Target, calmodulin from Hexamita inflata (possibly a single domain): MGCSPSKVKPVISTAEIDLTQKDIDEMFKQLDVNGDTSISAAEVHSLVTSFGVTVNLKTIQILIYCADKSGDGTIQKKEMKHLVELILNIEKMQEEFSKAVDSDNENDVKIEEFEHMKNKLGWDIEVPKKNLNRIEFQELIMKYIQD

Starting design, a 76-residue minibinder: SEERRIILDFVEAMKDYLRGEKSEENVRRLRRAAVEAYRELGEASVEELARLLGVPVYPIRIKLRRGAKILREMEQ

Predicted complex (target, then binder):
């Protein structure tokens, strides 16, 4: 069982936005530049970047770990849908962080704002004991997605 | 033209988004531009938008389909 975000409930599914299997197959074909029916970490990074999602190497490794059911360190065509959904939900999490900090002109999400966000989004995770900056917030969420 | 304005509004909002500008204002701006682009142009504009931005078509298609979802919700 790959990384299931049961503790960090997904907000966006591919079906919700009419992203068909044909669309996902075309994404895979465009990314599989050497035609070997798998995409590498570099191609996953390119995909993530094309969505406008800024992440570090650790996050790319977690995405591959979660989507790669075969365990060979690459993403196969059948694993592409799950990868896309993980990326969409990370994008949503980054937007939620920005909404929280922008609403009170702060750079960190406060404990009470995190608790509100958690309750609104149905997250089953511990409320942090301190305010979180953007990097700390993202790392906390990725920890629970990995689990 | 109106079509030209719609295309340029989306391109400018998406450029900021791709540079990592995720403020609530920038996200709303992109969302509004995507809704307008989908409403007025549908998915016929996807290839031109992608070409102007220098990105693959699929992230553009996804943004437009998020706009389509918003339109459906507004019309209920």
């Amino acid at each position: 069982m790959g990384c299931s975000p049961s503790k960090v409930k997904p907000v966006i599914s591919t079906a919700e936005i009419d992203l068909t299997q044909k669309d996902i197959d075309e994404m895979f074909k465009q990314l599989d530049v050497n035609g070997d029916t798998s995409i590498s970490a570099a191609e996953v990074h390119s995909l993530v970047t094309s969505f406008g999602v800024t992440v570090n190497l650790k996050t790319i490794q977690i995405l591959i770990y979660c989507a790669d059911k075969s365990g060979d360190g690459t993403i196969q065509k059948k694993e592409m849908k799950h990868l896309v959904e993980l990326i969409l939900n990370i994008e949503k999490m980054q937007e939620e962080f920005s909404k929280a900090v922008d609403s009170d002109n702060e750079n960190d999400v406060k404990i009470e704002e995190f608790e509100h966000m958690k309750n609104k989004l149905g997250w089953d995770i511990e409320v942090p004991k301190k305010n979180l900056n953007r990097i700390e917030f993202q790392e906390l969420i990725m920890k629970y997605i990995q689990d | 033209s109106e079509e030209r304005r719609i295309i340029l509004d989306f391109v400018e909002a998406m450029k900021d988004y791709l540079r990592g500008e995720k403020s609530e204002e920038n996200v709303r701006r992109l969302r509004r531009a995507a809704v307008e682009a989908y409403r007025e142009l549908g998915e016929a504009s996807v290839e031109e938008l992608a070409r102007l931005l220098g990105v693959p078509v699929y992230p553009i298609r996804i943004k437009l389909r998020r706009g389509a979802k918003i339109l459906r919700e507004m019309e209920q």

The site was mostly helical. It offered a hydrophobic patch around target I17, L19, M27 and F51, with acidic D18, D23 and E26 on one side and E91 and E95 on another. Binder helix 4 lay against the patch, while helices 1 and 2 and the loop between them met target G52 and the helix running from E91 to D102. All structures and binding effects described here were computed, and none was measured at the bench.

Each variant was built on the parent, meaning the best design up to that point, and compared with it. Mutations always refer to the binder.

## Variant 1: position 58

Y58->F outperformed the starting design in silico and became the parent. In helix 4, the tyrosine had packed against target M27, Q30, L47 and F51, and phenylalanine kept the same neighbors, although binder I62 lost touch with M27. The contacts did not explain the gain, but a ring without a hydroxyl may be easier to bury in such nonpolar surroundings.

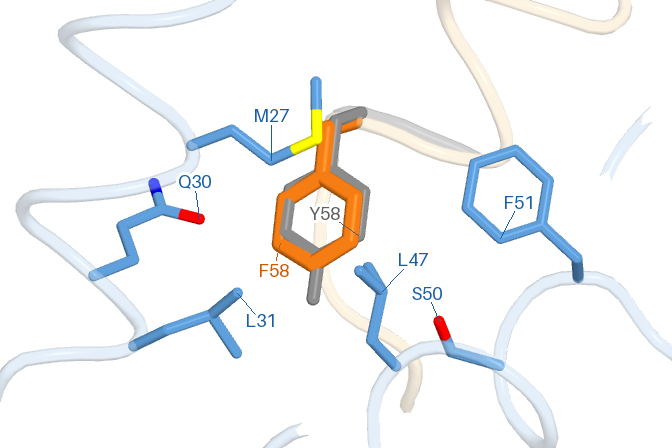
Y58->F near target M27, Q30, L47 and F51, with the old side chain in gray, the new one in orange and target residues in blue. In every panel, a dashed line is a polar contact in that particular model; the text counts only contacts that most of the models share.

## Variant 2: positions 17, 63, 65 and 66

With Y17->F, K63->R, R65->E and R66->D together, predicted binding was far weaker, and the binder could not be placed reliably. In the parent, Y17 in helix 1 had hydrogen-bonded to target E91 and E95. In helix 4, K63 and R66 had formed salt bridges with target E91, and R65 with D23. Phenylalanine lacks the hydroxyl for those hydrogen bonds, and the new acids would face acidic partners. Repulsion was a likely factor, though no single mutation could be blamed.

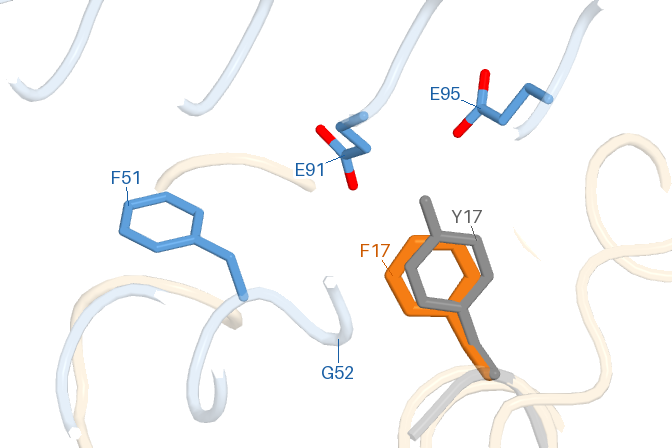
Y17->F laid onto the parent's pose, with target F51, G52, E91 and E95.

## Variant 3: position 61

R61->N underperformed the parent by a wide margin in silico. The arginine had reached from helix 4 to form salt bridges with target D23 and E26, whereas the variant had no dependable binding mode. Asparagine is short and neutral, so it probably could not replace that attraction.

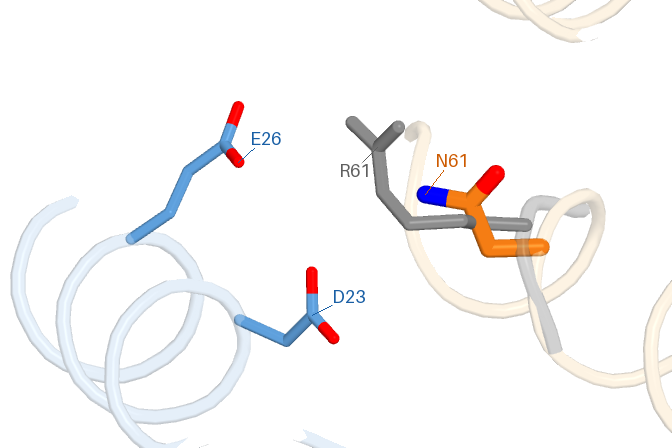
R61->N laid onto the parent's pose, beside target D23 and E26.

## Variant 4: position 69

K69->R left predicted binding about the same, and the parent was kept. Both side chains rested against target E16 from helix 4, while binder I62 lost its contact with target L19 in the variant. Either long, positive residue appeared to suit this acidic neighbor.

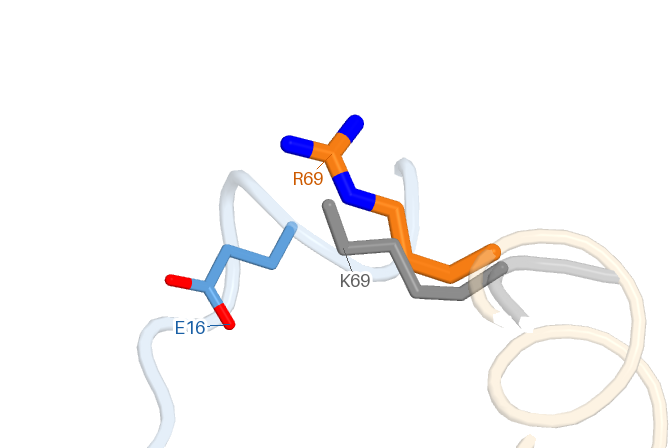
K69->R next to target E16.

## Variant 5: position 59

Predicted binding was much weaker after P59->R. The proline, early in helix 4, had packed against target S50 and F51, and with arginine the model found no convincing complex. A long, charged side chain probably did not fit where the compact ring had sat close to the target.

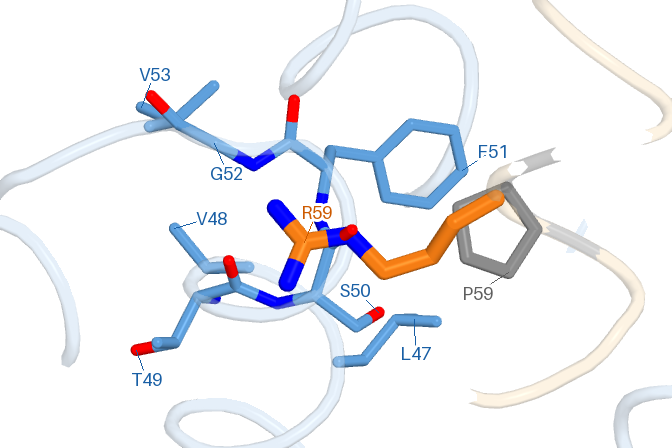
P59->R laid onto the parent's pose, with target L47 through V53.

## Variant 6: position 65

R65->L fell far behind the parent in silico, leaving the binder's position uncertain. This helix 4 arginine had packed on target I17, hydrogen-bonded to the backbone of D18 and formed a salt bridge with D23. Leucine could supply only the packing, which suggested that the polar tip of arginine mattered.

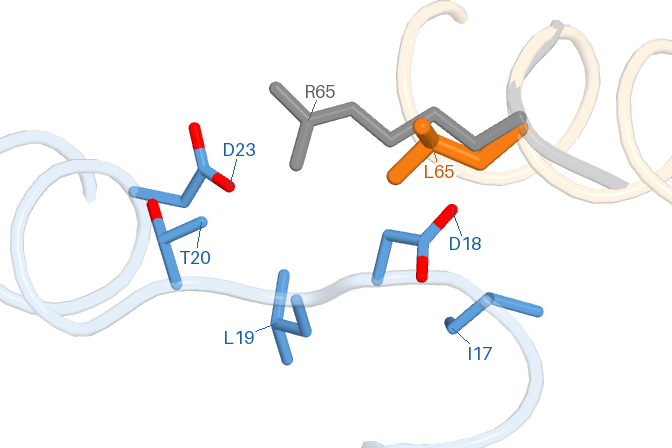
R65->L laid onto the parent's pose, near target I17, D18 and D23.

## Variant 7: position 61

R61->Y made predicted binding far weaker, and no trustworthy arrangement of the two chains emerged. Tyrosine has more reach than asparagine, but it too is neutral and cannot form salt bridges with target D23 and E26. The two substitutions together pointed to positive charge as the useful feature here.

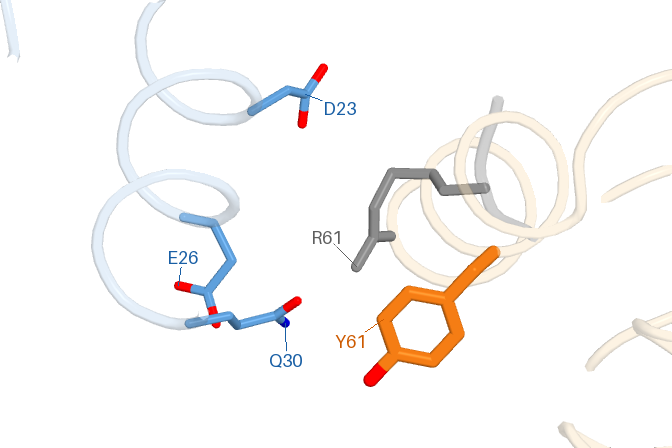
R61->Y beside target D23, E26 and Q30.

## Variant 8: position 72

R72->K performed on a par with the parent in silico and was not adopted. The arginine, late in helix 4, had formed a salt bridge with target D18, whereas lysine made no lasting contact. Binder I62 also lost its packing on target L19. The bridge seemed to contribute little, perhaps because it lay at the exposed edge of the interface.

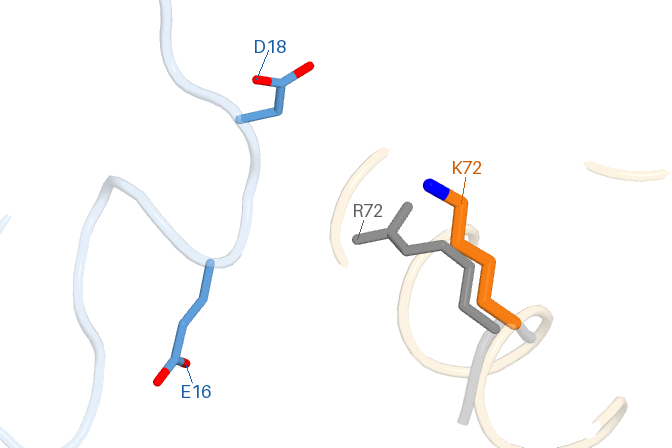
R72->K near target E16 and D18.

## Variant 9: positions 17, 56, 61 and 66

The combination of Y17->R, P56->E, R61->T and R66->W underperformed the parent in silico. R17 still packed on target G52 and replaced the hydrogen bonds to E91 and E95 with salt bridges. In the loop before helix 4, E56 gave up the proline's packing on target S50 and only grazed L31 and S46. T61 lost the bridges to target D23 and E26, while W66 traded the bridge to E91 for packing on I12, E16 and I17.

Elsewhere, binder L18 gained contact with target S50, and binder K22 moved its hydrogen bond from target G52 to T54. The losses evidently outweighed the gains, though their shares could not be separated. Notably, a modelled complex survived here without R61.

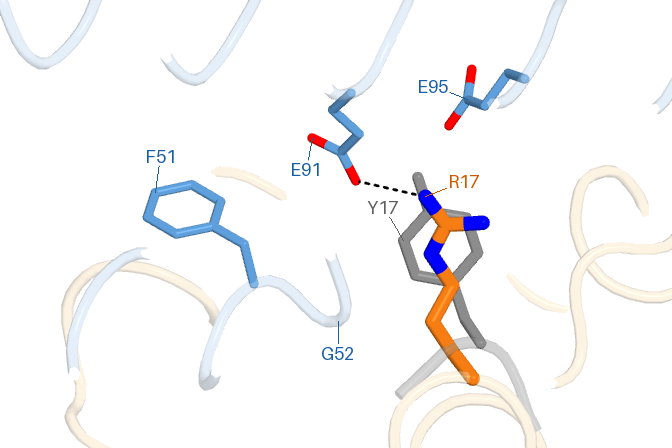
Y17->R with target F51, G52, E91 and E95.

## Variant 10: position 72

R72->Y made no real difference to predicted binding, so the parent stayed. The bridge to target D18 was lost, and tyrosine found no stable partner. Binder R66 gained packing on target I17, while binder I62 lost it on L19. As with lysine, the result suggested that little depended on this side chain.

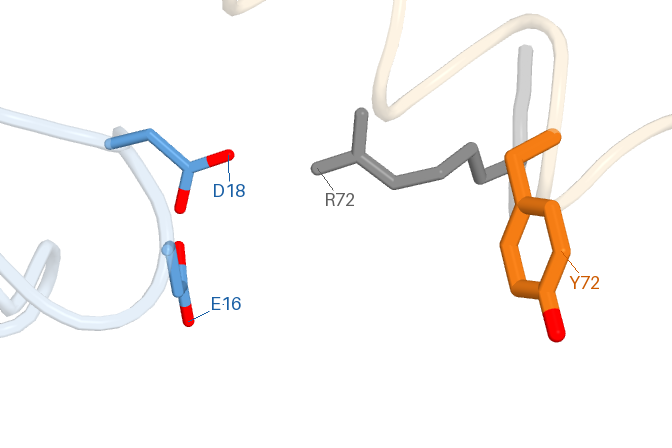
R72->Y near target E16 and D18.

## Variant 11: position 22

K22->H roughly matched the parent in silico and was set aside. From the loop between helices 1 and 2, lysine had hydrogen-bonded to the backbone of target G52, packed on Q94 and used its own backbone to bond with S98. Histidine kept the G52 and Q94 contacts and hydrogen-bonded to Q94 in place of S98, apparently an even exchange.

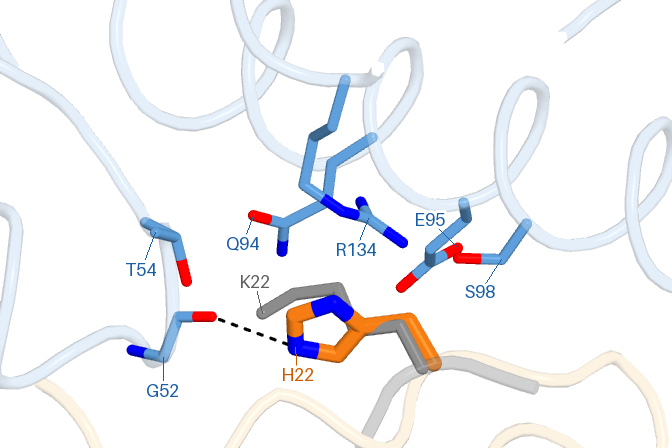
K22->H among target G52, Q94 and S98.

## Variant 12: positions 18, 22, 27 and 61

Predicted binding was far weaker when L18->E, K22->R, V27->K and R61->H were combined, and the model could not settle on a complex. In the parent, L18 in helix 1 had only brushed target T49 through G52, K22 had contacted G52, Q94 and S98, and V27 in helix 2 had packed on E95. The variant put charges in place of leucine and valine, and a largely neutral histidine opposite target D23 and E26. Losing R61 might have been enough, given the single mutations there, but the others could have contributed.

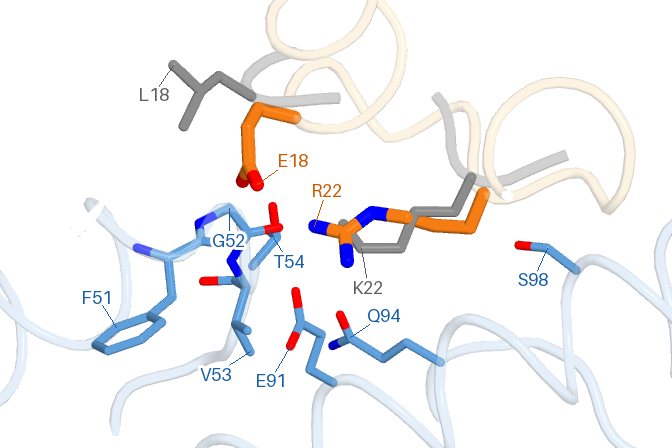
K22->R and L18->E laid onto the parent's pose, near target F51, G52, Q94 and S98.

## Variant 13: position 62

I62->E heavily underperformed the parent in silico and gave no reliable placement. The isoleucine had projected from helix 4 onto target I17, L19 and F51. Glutamate would bury a charge in that hydrophobic patch, close to acidic D23, which probably explained the drop.

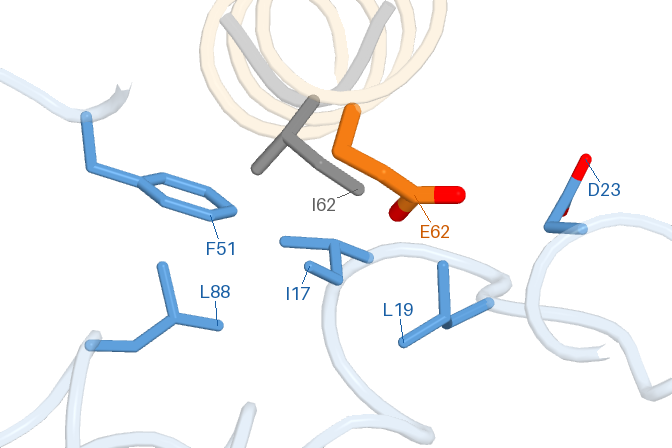
I62->E laid onto the parent's pose, among target I17, L19, D23 and F51.

## Variant 14: position 24

Predicted binding was essentially unchanged by E24->D, which was not carried forward. At the start of helix 2, both acids packed on target K99 and made a backbone hydrogen bond to D102, and aspartate also packed on D102. Binder L18 gained contact with target S50, and binder R66 a salt bridge with E95, without a clear benefit. The length of the acid seemed unimportant.

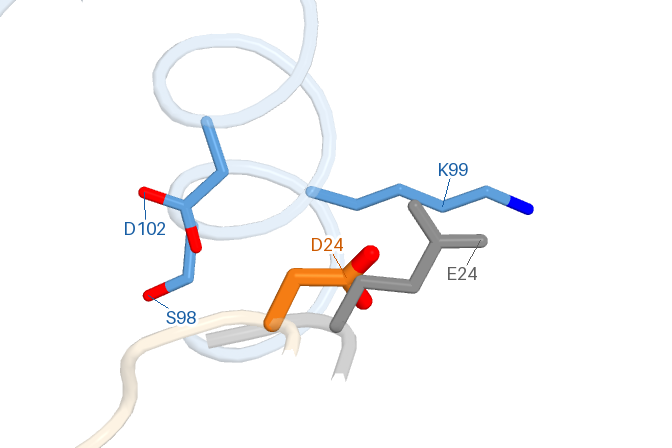
E24->D beside target S98, K99 and D102.

## Variant 15: position 66

R66->K came out level with the parent in silico and did not replace it. Lysine preserved the salt bridge with target E91, and binder K63 gained a hydrogen bond to the backbone of target F51. The two basic residues looked interchangeable here.

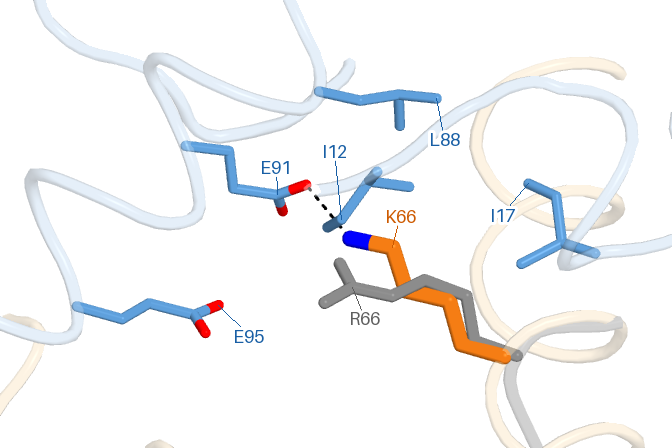
R66->K near target I17, E91 and E95.

## Variant 16: position 24

E24->W strengthened predicted binding, and this variant, which retained F58, became the parent. Tryptophan packed on target K99 and D102, though the backbone hydrogen bond to D102 was gone. Its broad ring may have covered this helix surface better than either acid, while also removing a negative charge near D102.

Other contacts shifted too. Binder K63 bonded to the backbone of target F51, R66 bridged to target E95 and K69 packed on target I17, while binder Y17 lost its hydrogen bond to E95.

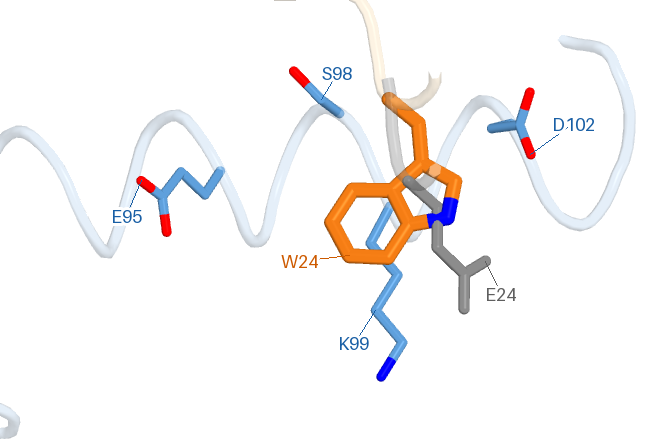
E24->W with target E95, S98, K99 and D102.

## Variant 17: position 24

W24->N underperformed the new parent in silico and was dropped. Asparagine packed on and hydrogen-bonded to target D102 but no longer lay against K99. Binder K69 lost contact with target I17, while binder L18 gained it with S50 and binder R31 was no longer close to the like-charged target K92. Since asparagine is also neutral, the advantage of tryptophan probably came from its large surface more than from the absence of charge.

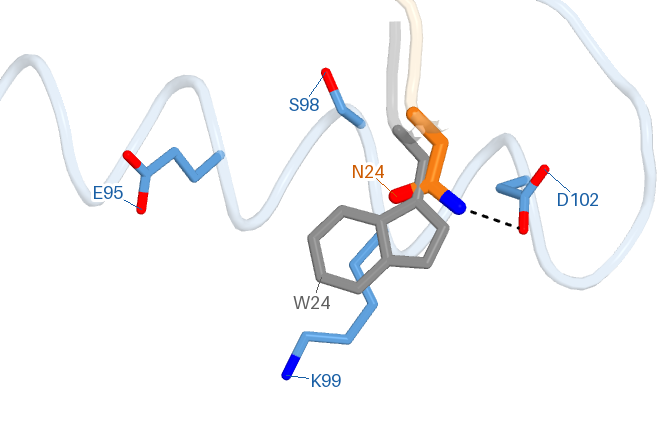
W24->N beside target S98, K99 and D102.

## Variant 18: positions 22, 62, 66 and 72

Together, K22->V, I62->V, R66->V and R72->Y outperformed the parent in silico, and all were kept. V22 lost the hydrogen bonds to target G52 and T54 but packed on Q94 and retained the backbone bond to S98. V62 stayed on target L19 and F51 and let go of I17, which V66 now touched in place of the arginine's bridges to E91 and E95. Y72 gave up the arginine's links to target E16 and D18 and had no steady partner. Binder Y17 regained its hydrogen bond to target E95, and binder L18 packed on S50.

The valines at 62 and 66 may have covered the hydrophobic patch well as a pair, but no mutation could be credited individually. R72->Y alone had been neutral in an earlier parent.

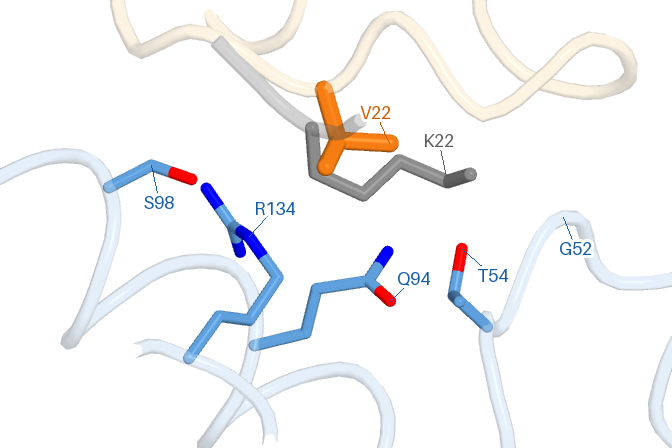
K22->V among target G52, T54, Q94 and S98.

## The resulting design

Variant 18 was the best design overall: SEERRIILDFVEAMKDYLRGEVSWENVRRLRRAAVEAYRELGEASVEELARLLGVPVFPIRVKLRVGAKILYEMEQ

It carried K22->V, E24->W, Y58->F, I62->V, R66->V and R72->Y. Its predicted binding was far stronger than that of the starting design, and its interface was modelled with confidence. Binder F58 now lay among target L19, D23, I24, M27, F51 and V84.

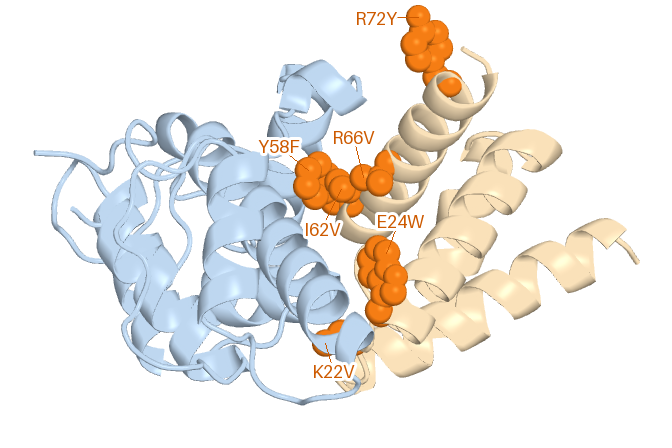
The whole final complex, with the target in pale blue, the binder in pale orange and side chains that differ from the start as orange spheres.

## What the target wants

The predictions favored a nonpolar face on binder helix 4 against target I17, L19, M27 and F51: phenylalanine at 58, compact proline at 59, and valine or isoleucine at 62. They also favored a large aromatic residue at binder 24, against target K99 and D102.

Around that core, the models preferred positive charge facing the target's acids, particularly arginine at binder 61 and 65 near D23. Single replacements of either were very costly in silico, although the R61 bridges were not among the final design's contacts. Target E91 and E95 remained paired with binder Y17, K63 and R31, none of which was tested alone. Binder positions 22, 66, 69 and 72 were more tolerant, and the salt bridges at 66 and 72 appeared dispensable.

The predictions argued against an acid at binder 62, a long charged side chain at 59, neutral replacements for R61 or R65 and, less certainly, acids facing the target's acidic rim.